A binder for this HPt domain-containing protein from Eubacteriales must cover a largely helical surface on which charged side chains, many of them acidic, lie among nonpolar ones. Burying nonpolar groups is favorable, but stripping water from a charge is costly unless a partner takes its place.

Target sequence: MQRTDRAAFGISDFYEAVGGDLDEVIDRLEDLDMVKENLLDFSEDTAYAELTENLRKNDSKDAFRAAHTLKGICYTFGIGRLGDSAAAICEELRRGAFPTGEMTERLTKEYDLVIRAIGRLRDGR

Starting nanobody (VHH): QVQLVESGGGLVQPGRSLRLSCAASGYTIRRGRMAWYRQAPGKQRELVASILLNVFIDYADSVKGRFTISRDNGKNTVYLQMNSLKPEDTAVYYCNVGFSTYWGQGTQVTVSS

All structures and outcomes here are computed by a structural model and remain unverified by experiment. Residues are numbered sequentially along each chain, without an antibody numbering scheme. Each variant is built on the best design so far, the incumbent, and its substitutions are kept only if it does better. The starting nanobody cannot be placed reliably on the target.

## Variant 1

Phe99 in CDR3, whose contacts are unknown, changes to Tyr, adding a hydroxyl. Relative to the incumbent, this makes the predicted interaction weaker. The placement remains uncertain, so no contact can be blamed.

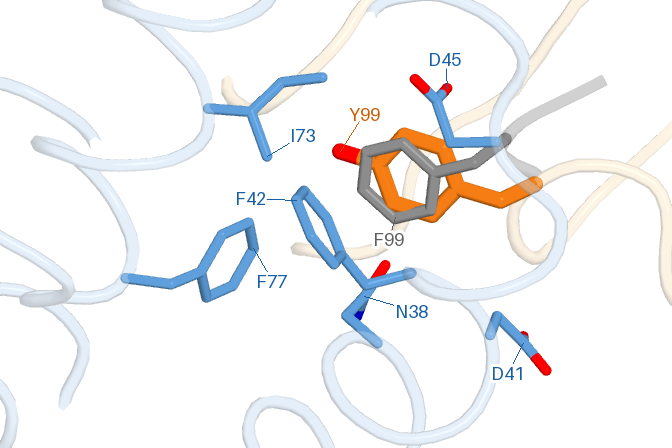
Phe99 to Tyr near target Asn38, Asp41, Phe42 and Ile73, with the old side chain gray, the new one orange and target residues blue. In every panel, a dashed line is a polar contact in that particular model; only those that persist from model to model count as bonds in the text.

## Variant 2

Asp58 in CDR2, also without known partners, changes to Gly. The variant's predicted affinity decreases. Glycine removes a charge and loosens the backbone, but no dependable complex shows which matters.

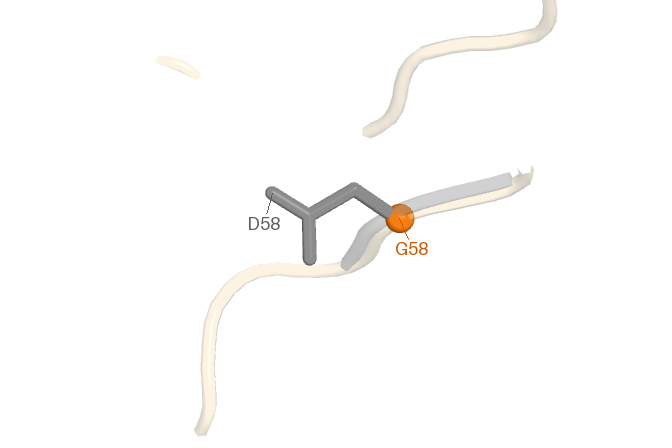
Asp58 to Gly, with the old binder overlaid on the new pose and no target residue close enough to draw.

## Variant 3

Phe99 to Ile exchanges an aromatic ring for a branched aliphatic group. The predicted result is poorer binding. The binding mode is unresolved, though hydrophobicity alone seems insufficient here.

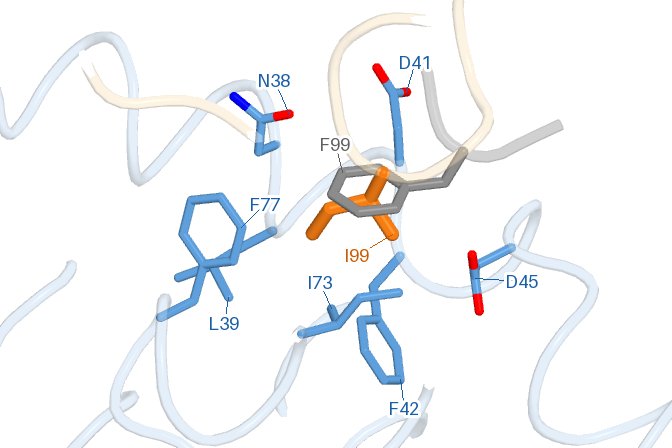
Phe99 to Ile near target Asn38, Leu39, Phe42 and Ile73.

## Variant 4

Arg31 to His in CDR1 and Phe99 to Arg together move a positive charge between loops. The model expects binding to fall. No trustworthy pose emerges, and the two effects cannot be separated.

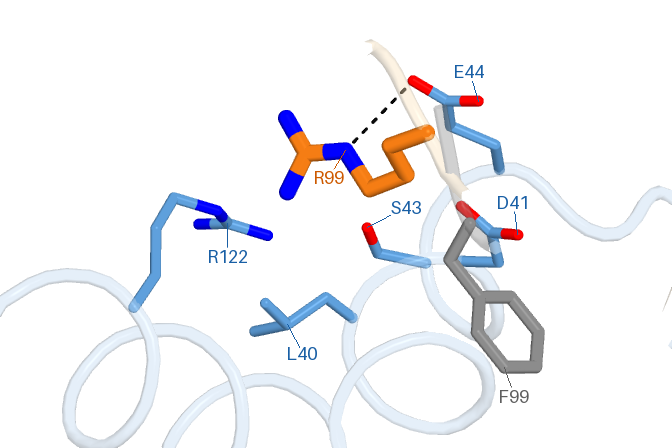
Phe99 to Arg near target Leu40, Asp41 and Glu44, with the old binder overlaid on the new pose.

## Variant 5

Val55 to His puts a larger, polar ring in CDR2. In the model, the change seems to hurt. Neither residue has reliable contacts to explain why.

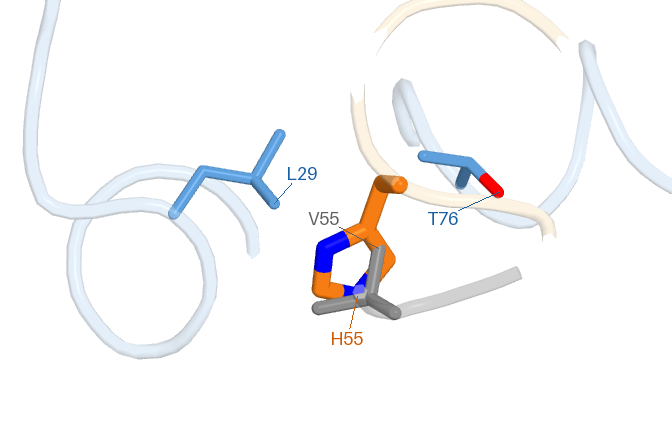
Val55 to His near target Leu29 and Thr76.

## Variant 6

Val55 to Thr keeps the branched shape but replaces a methyl with a hydroxyl. The computed interaction is weaker than the incumbent's. Both polar replacements thus fare worse, tentatively suggesting a nonpolar preference, although the pose stays uncertain.

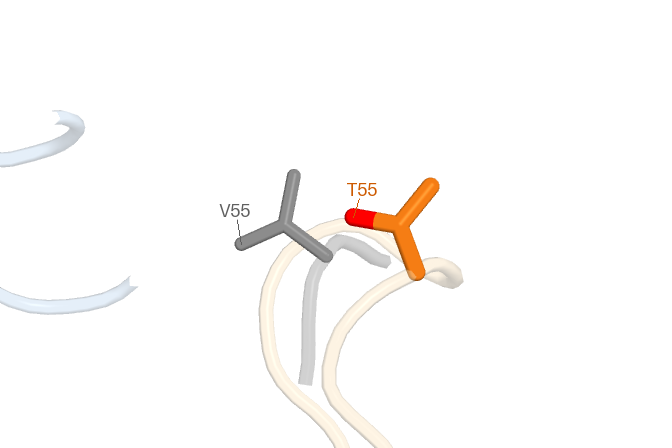
Val55 to Thr, with the old binder overlaid on the new pose and no target residue within drawing range.

## Variant 7

Ser100 to Tyr places a CDR3 hydroxyl on a much bulkier side chain. Predicted affinity decreases. Crowding is possible, but the complex is too poorly defined to show it.

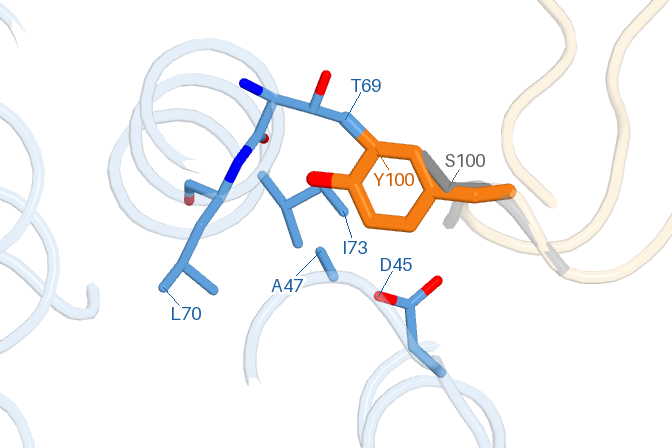
Ser100 to Tyr near target Asp45, Thr69 and Ile73, with the old binder overlaid on the new pose.

## Variant 8

Arg31 to Met removes a charge and is paired with Phe99 to Tyr. The forecast is poorer binding, again without a credible pose. Tyr99 is unfavorable alone, so the effect of Met31 is unclear.

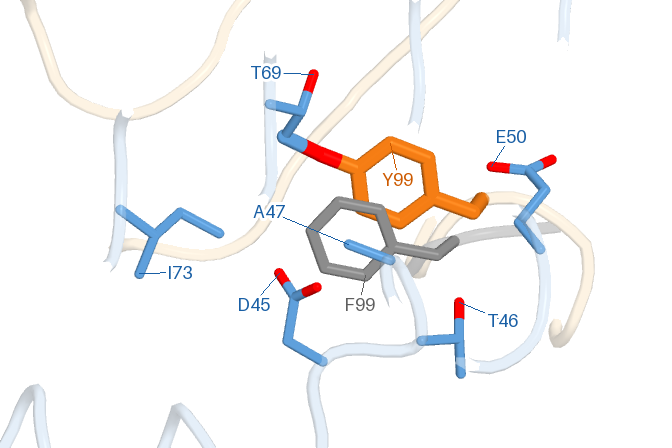
Phe99 to Tyr near target Asp45, Thr46 and Ile73, with the old binder overlaid on the new pose.

## Variant 9

Leu52 to Gln introduces an amide into CDR2. The model expects binding to fall. Lost hydrophobic character is a plausible cause, though no dependable contacts support it.

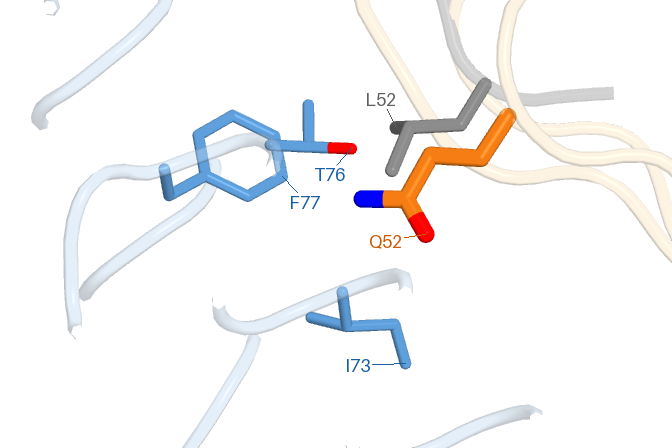
Leu52 to Gln near target Ile73, Thr76 and Phe77.

## Variant 10

Leu53 to Ile shifts a branch point in CDR2 and accompanies Phe99 to Ile. The pair seems to hurt predicted binding, and placement stays ambiguous. Ile99, unfavorable by itself, could account for this.

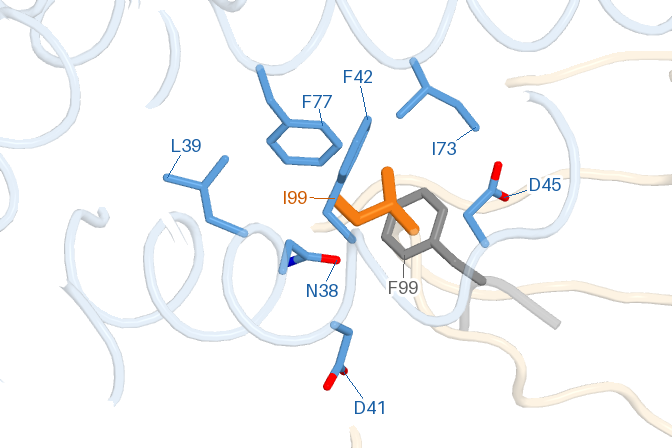
Phe99 to Ile beside target Asn38, Phe42, Ile73 and Phe77.

## Variant 11

Leu52 to Val and Phe56 to Val shrink two nonpolar CDR2 side chains. The predicted interaction is neither clearly stronger nor weaker. With both poses uncertain, this says little about either position, and the starting design remains the incumbent.

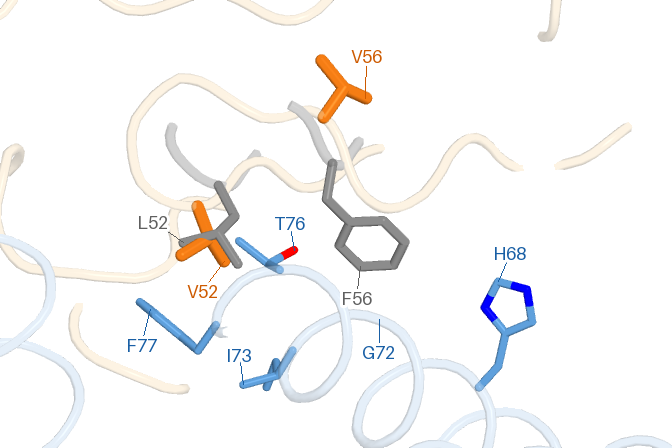
Leu52 to Val and Phe56 to Val near target His68, Gly72, Ile73 and Phe77.

## Variant 12

Binder Met34 to Thr in CDR1 is combined with Phe56 to Tyr, neither old residue having established contacts. Predicted affinity increases, and this variant becomes the incumbent.

The model now gives a credible pose. Tyr56 hydrogen-bonds to target His68 and lies against target Gly72, whose lack of a side chain leaves room for a ring. Thr34 makes no consistent target contact but could influence loop shape, so neither substitution can take sole credit.

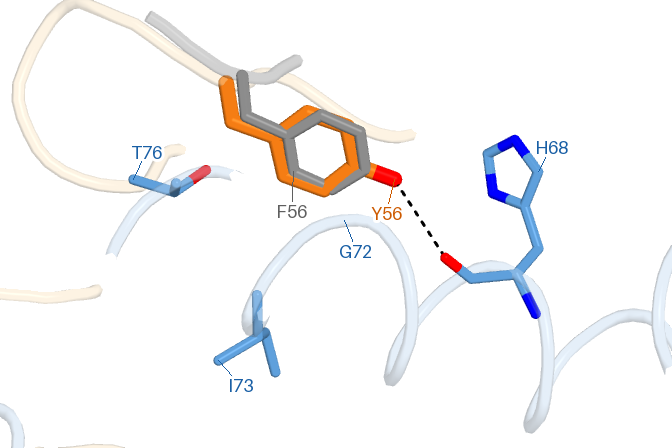
Phe56 to Tyr near target His68, Gly72, Ile73 and Thr76.

## Variant 13

Arg30 in CDR1, which only grazes target Met34, changes to Ser. The predicted result is greatly improved binding, and Ser30 is carried forward.

Ser30 has no persistent target contact, so new interactions at this position do not explain the gain. Removing a long, charged side chain that contributes little may let the loop settle more easily.

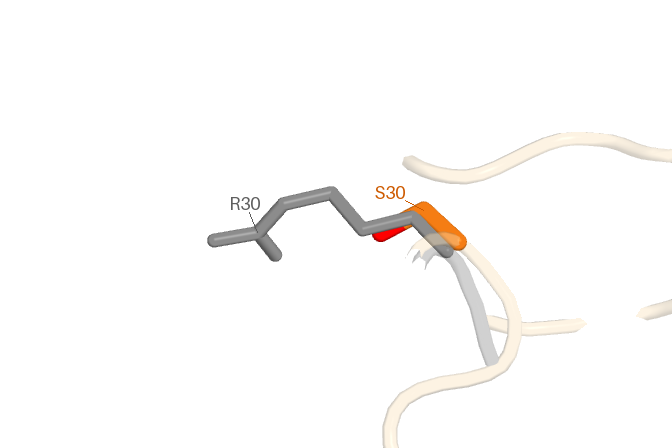
Arg30 to Ser, with no target residue close enough to draw.

## Variant 14

Asp58, which in the incumbent hydrogen-bonds to target His68, changes to Tyr. The model expects binding to fall sharply, and it can no longer place the nanobody reliably. Since Gly also fares worse here, the short carboxylate itself probably matters, suiting a patch that contains target His68 and Arg65.

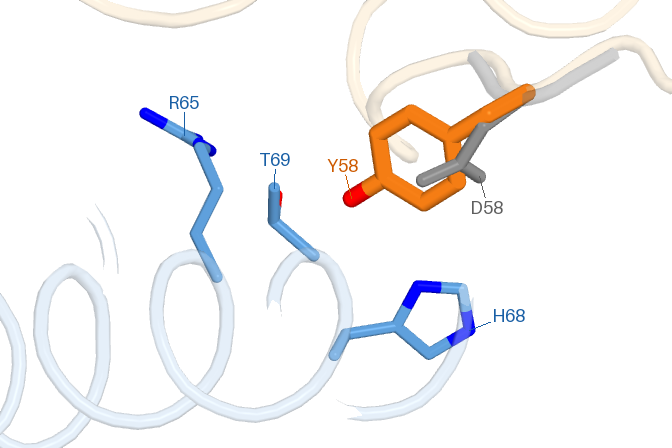
Asp58 to Tyr near target Arg65, His68 and Thr69, with the variant overlaid on the earlier design's pose.

## Variant 15

Leu53 and Ser100 both change to Tyr. Leu53 nestles against target Leu29, Met34 and Phe77, while Ser100 hydrogen-bonds to target Thr46, including its backbone. The pair seems to hurt predicted binding severely, and the defined pose is lost.

Either ring might overfill a space suited to a smaller group. Tyr100 is unfavorable alone in variant 7, whereas Tyr53 is never isolated.

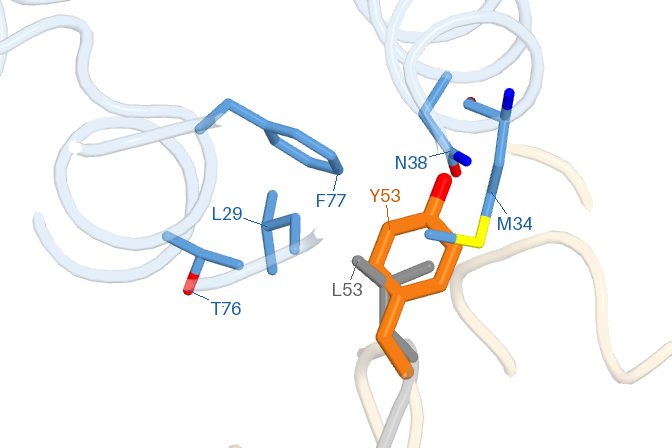
Leu53 to Tyr near target Leu29, Met34 and Phe77, with the variant overlaid on the earlier design's pose.

## Variant 16

Thr101 in CDR3, in marginal contact with target Asp41 and Glu44, changes to Lys. Relative to the incumbent, the predicted interaction is stronger, and Lys101 is retained.

Lysine rests against target Asp41 and forms a salt bridge with it. Its length and positive charge probably let it engage a carboxylate that threonine scarcely reaches.

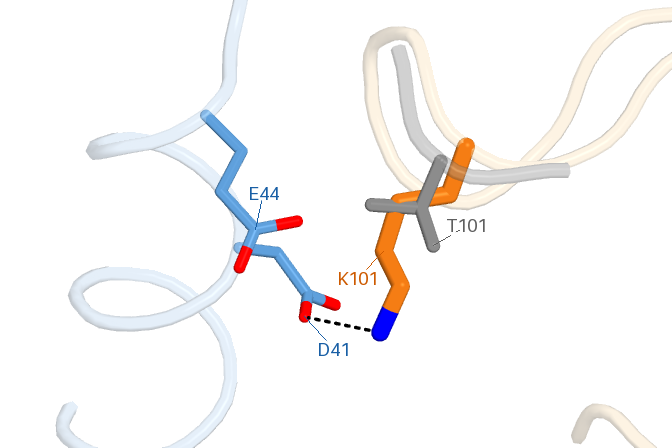
Thr101 to Lys near target Asp41 and Glu44.

## Variant 17

Ser100, hydrogen-bonded to the backbone of target Thr46, changes to Arg. Predicted affinity decreases, so serine stays.

Arg100 forms salt bridges with target Asp45 and Glu50, and both contacts and hydrogen-bonds to Thr46, though the backbone bond is gone. Binder Phe99 gains contact with target Phe77, while binder Lys101 shifts its packing from Asp41 to Glu44. These additions do not explain the decline. As Tyr also fares worse here, a large side chain may disturb the seating of CDR3.

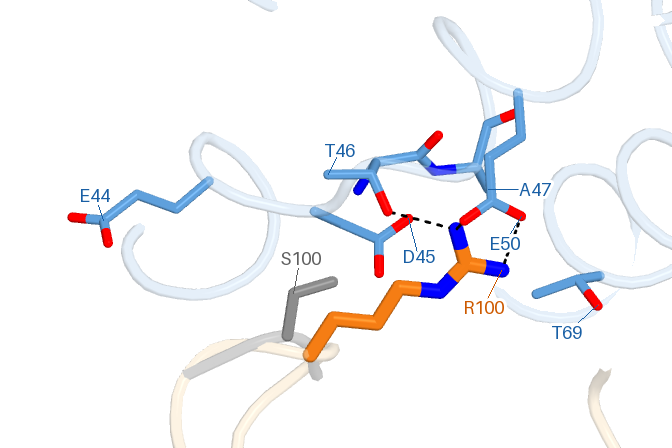
Ser100 to Arg near target Asp45, Thr46 and Glu50.

## Variant 18

Val55, which brushes target Leu29 and Thr76, changes to Ala. The prediction is poorer binding, and valine is kept.

Ala55 has no lasting target contact, although binder Leu53 now touches Thr76. Together with the His and Thr results, this suggests that valine's size and nonpolar character both help at the rim of the interface.

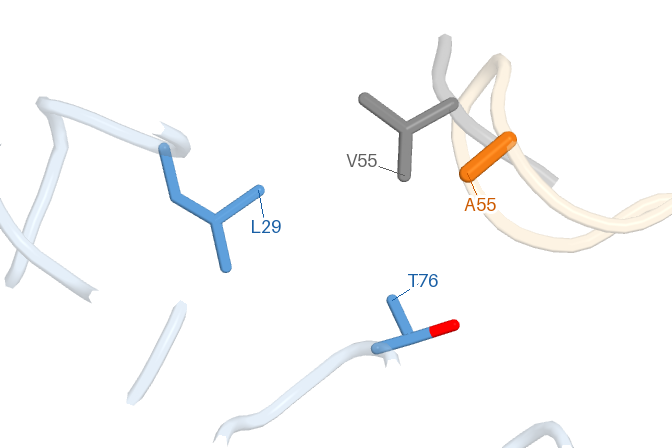
Val55 to Ala near target Leu29 and Thr76.

## Final design and target preferences

The best design is variant 16, which carries Arg30 to Ser, Met34 to Thr, Phe56 to Tyr and Thr101 to Lys. It is predicted to bind far better than the start, with a confidently modelled interface.

Final sequence: QVQLVESGGGLVQPGRSLRLSCAASGYTISRGRTAWYRQAPGKQRELVASILLNVYIDYADSVKGRFTISRDNGKNTVYLQMNSLKPEDTAVYYCNVGFSKYWGQGTQVTVSS

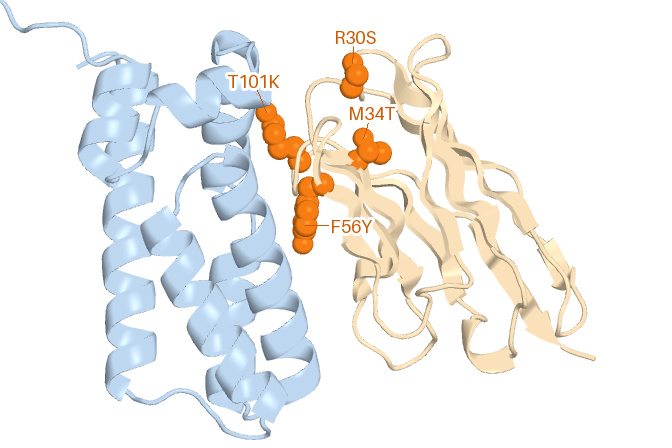
The final complex, with the target pale blue, the binder pale orange and side chains that differ from the start as orange spheres.

The predictions favor a nonpolar core. Binder Leu52 covers target Ile73, Thr76 and Phe77, and Leu53 meets Leu29, Met34 and Phe77, with Val55 alongside. Binder Phe99 lies against target Asn38, Asp41, Phe42, Asp45 and Ile73. Binder Tyr56 rests on target Gly72, although its earlier hydrogen bond to His68 is not seen in the final model.

Around this core, they favor charges matched to local partners. Binder Arg31 forms salt bridges with target Asp31 and Glu37, touches Met34 and hydrogen-bonds through its backbone to Asn38. Binder Lys101 pairs with target Asp41, while binder Asp58 pairs with Arg65 and hydrogen-bonds to His68. Target Arg65 also meets the backbone of binder Tyr59 and the framework residue Leu47, and framework Gln44 hydrogen-bonds to target Asp62.

Small serines are preferred at binder position 100, beside the backbone of target Thr46, and at position 30. The predictions argue against bulk at 100, against removing the carboxylate at 58 and against shrinking Val55. More tentatively, since those comparisons lack reliable poses, they disfavor polar groups at 52 and 55 and replacing Phe99. Added positive charge is favored only where it fits, even on this acidic surface.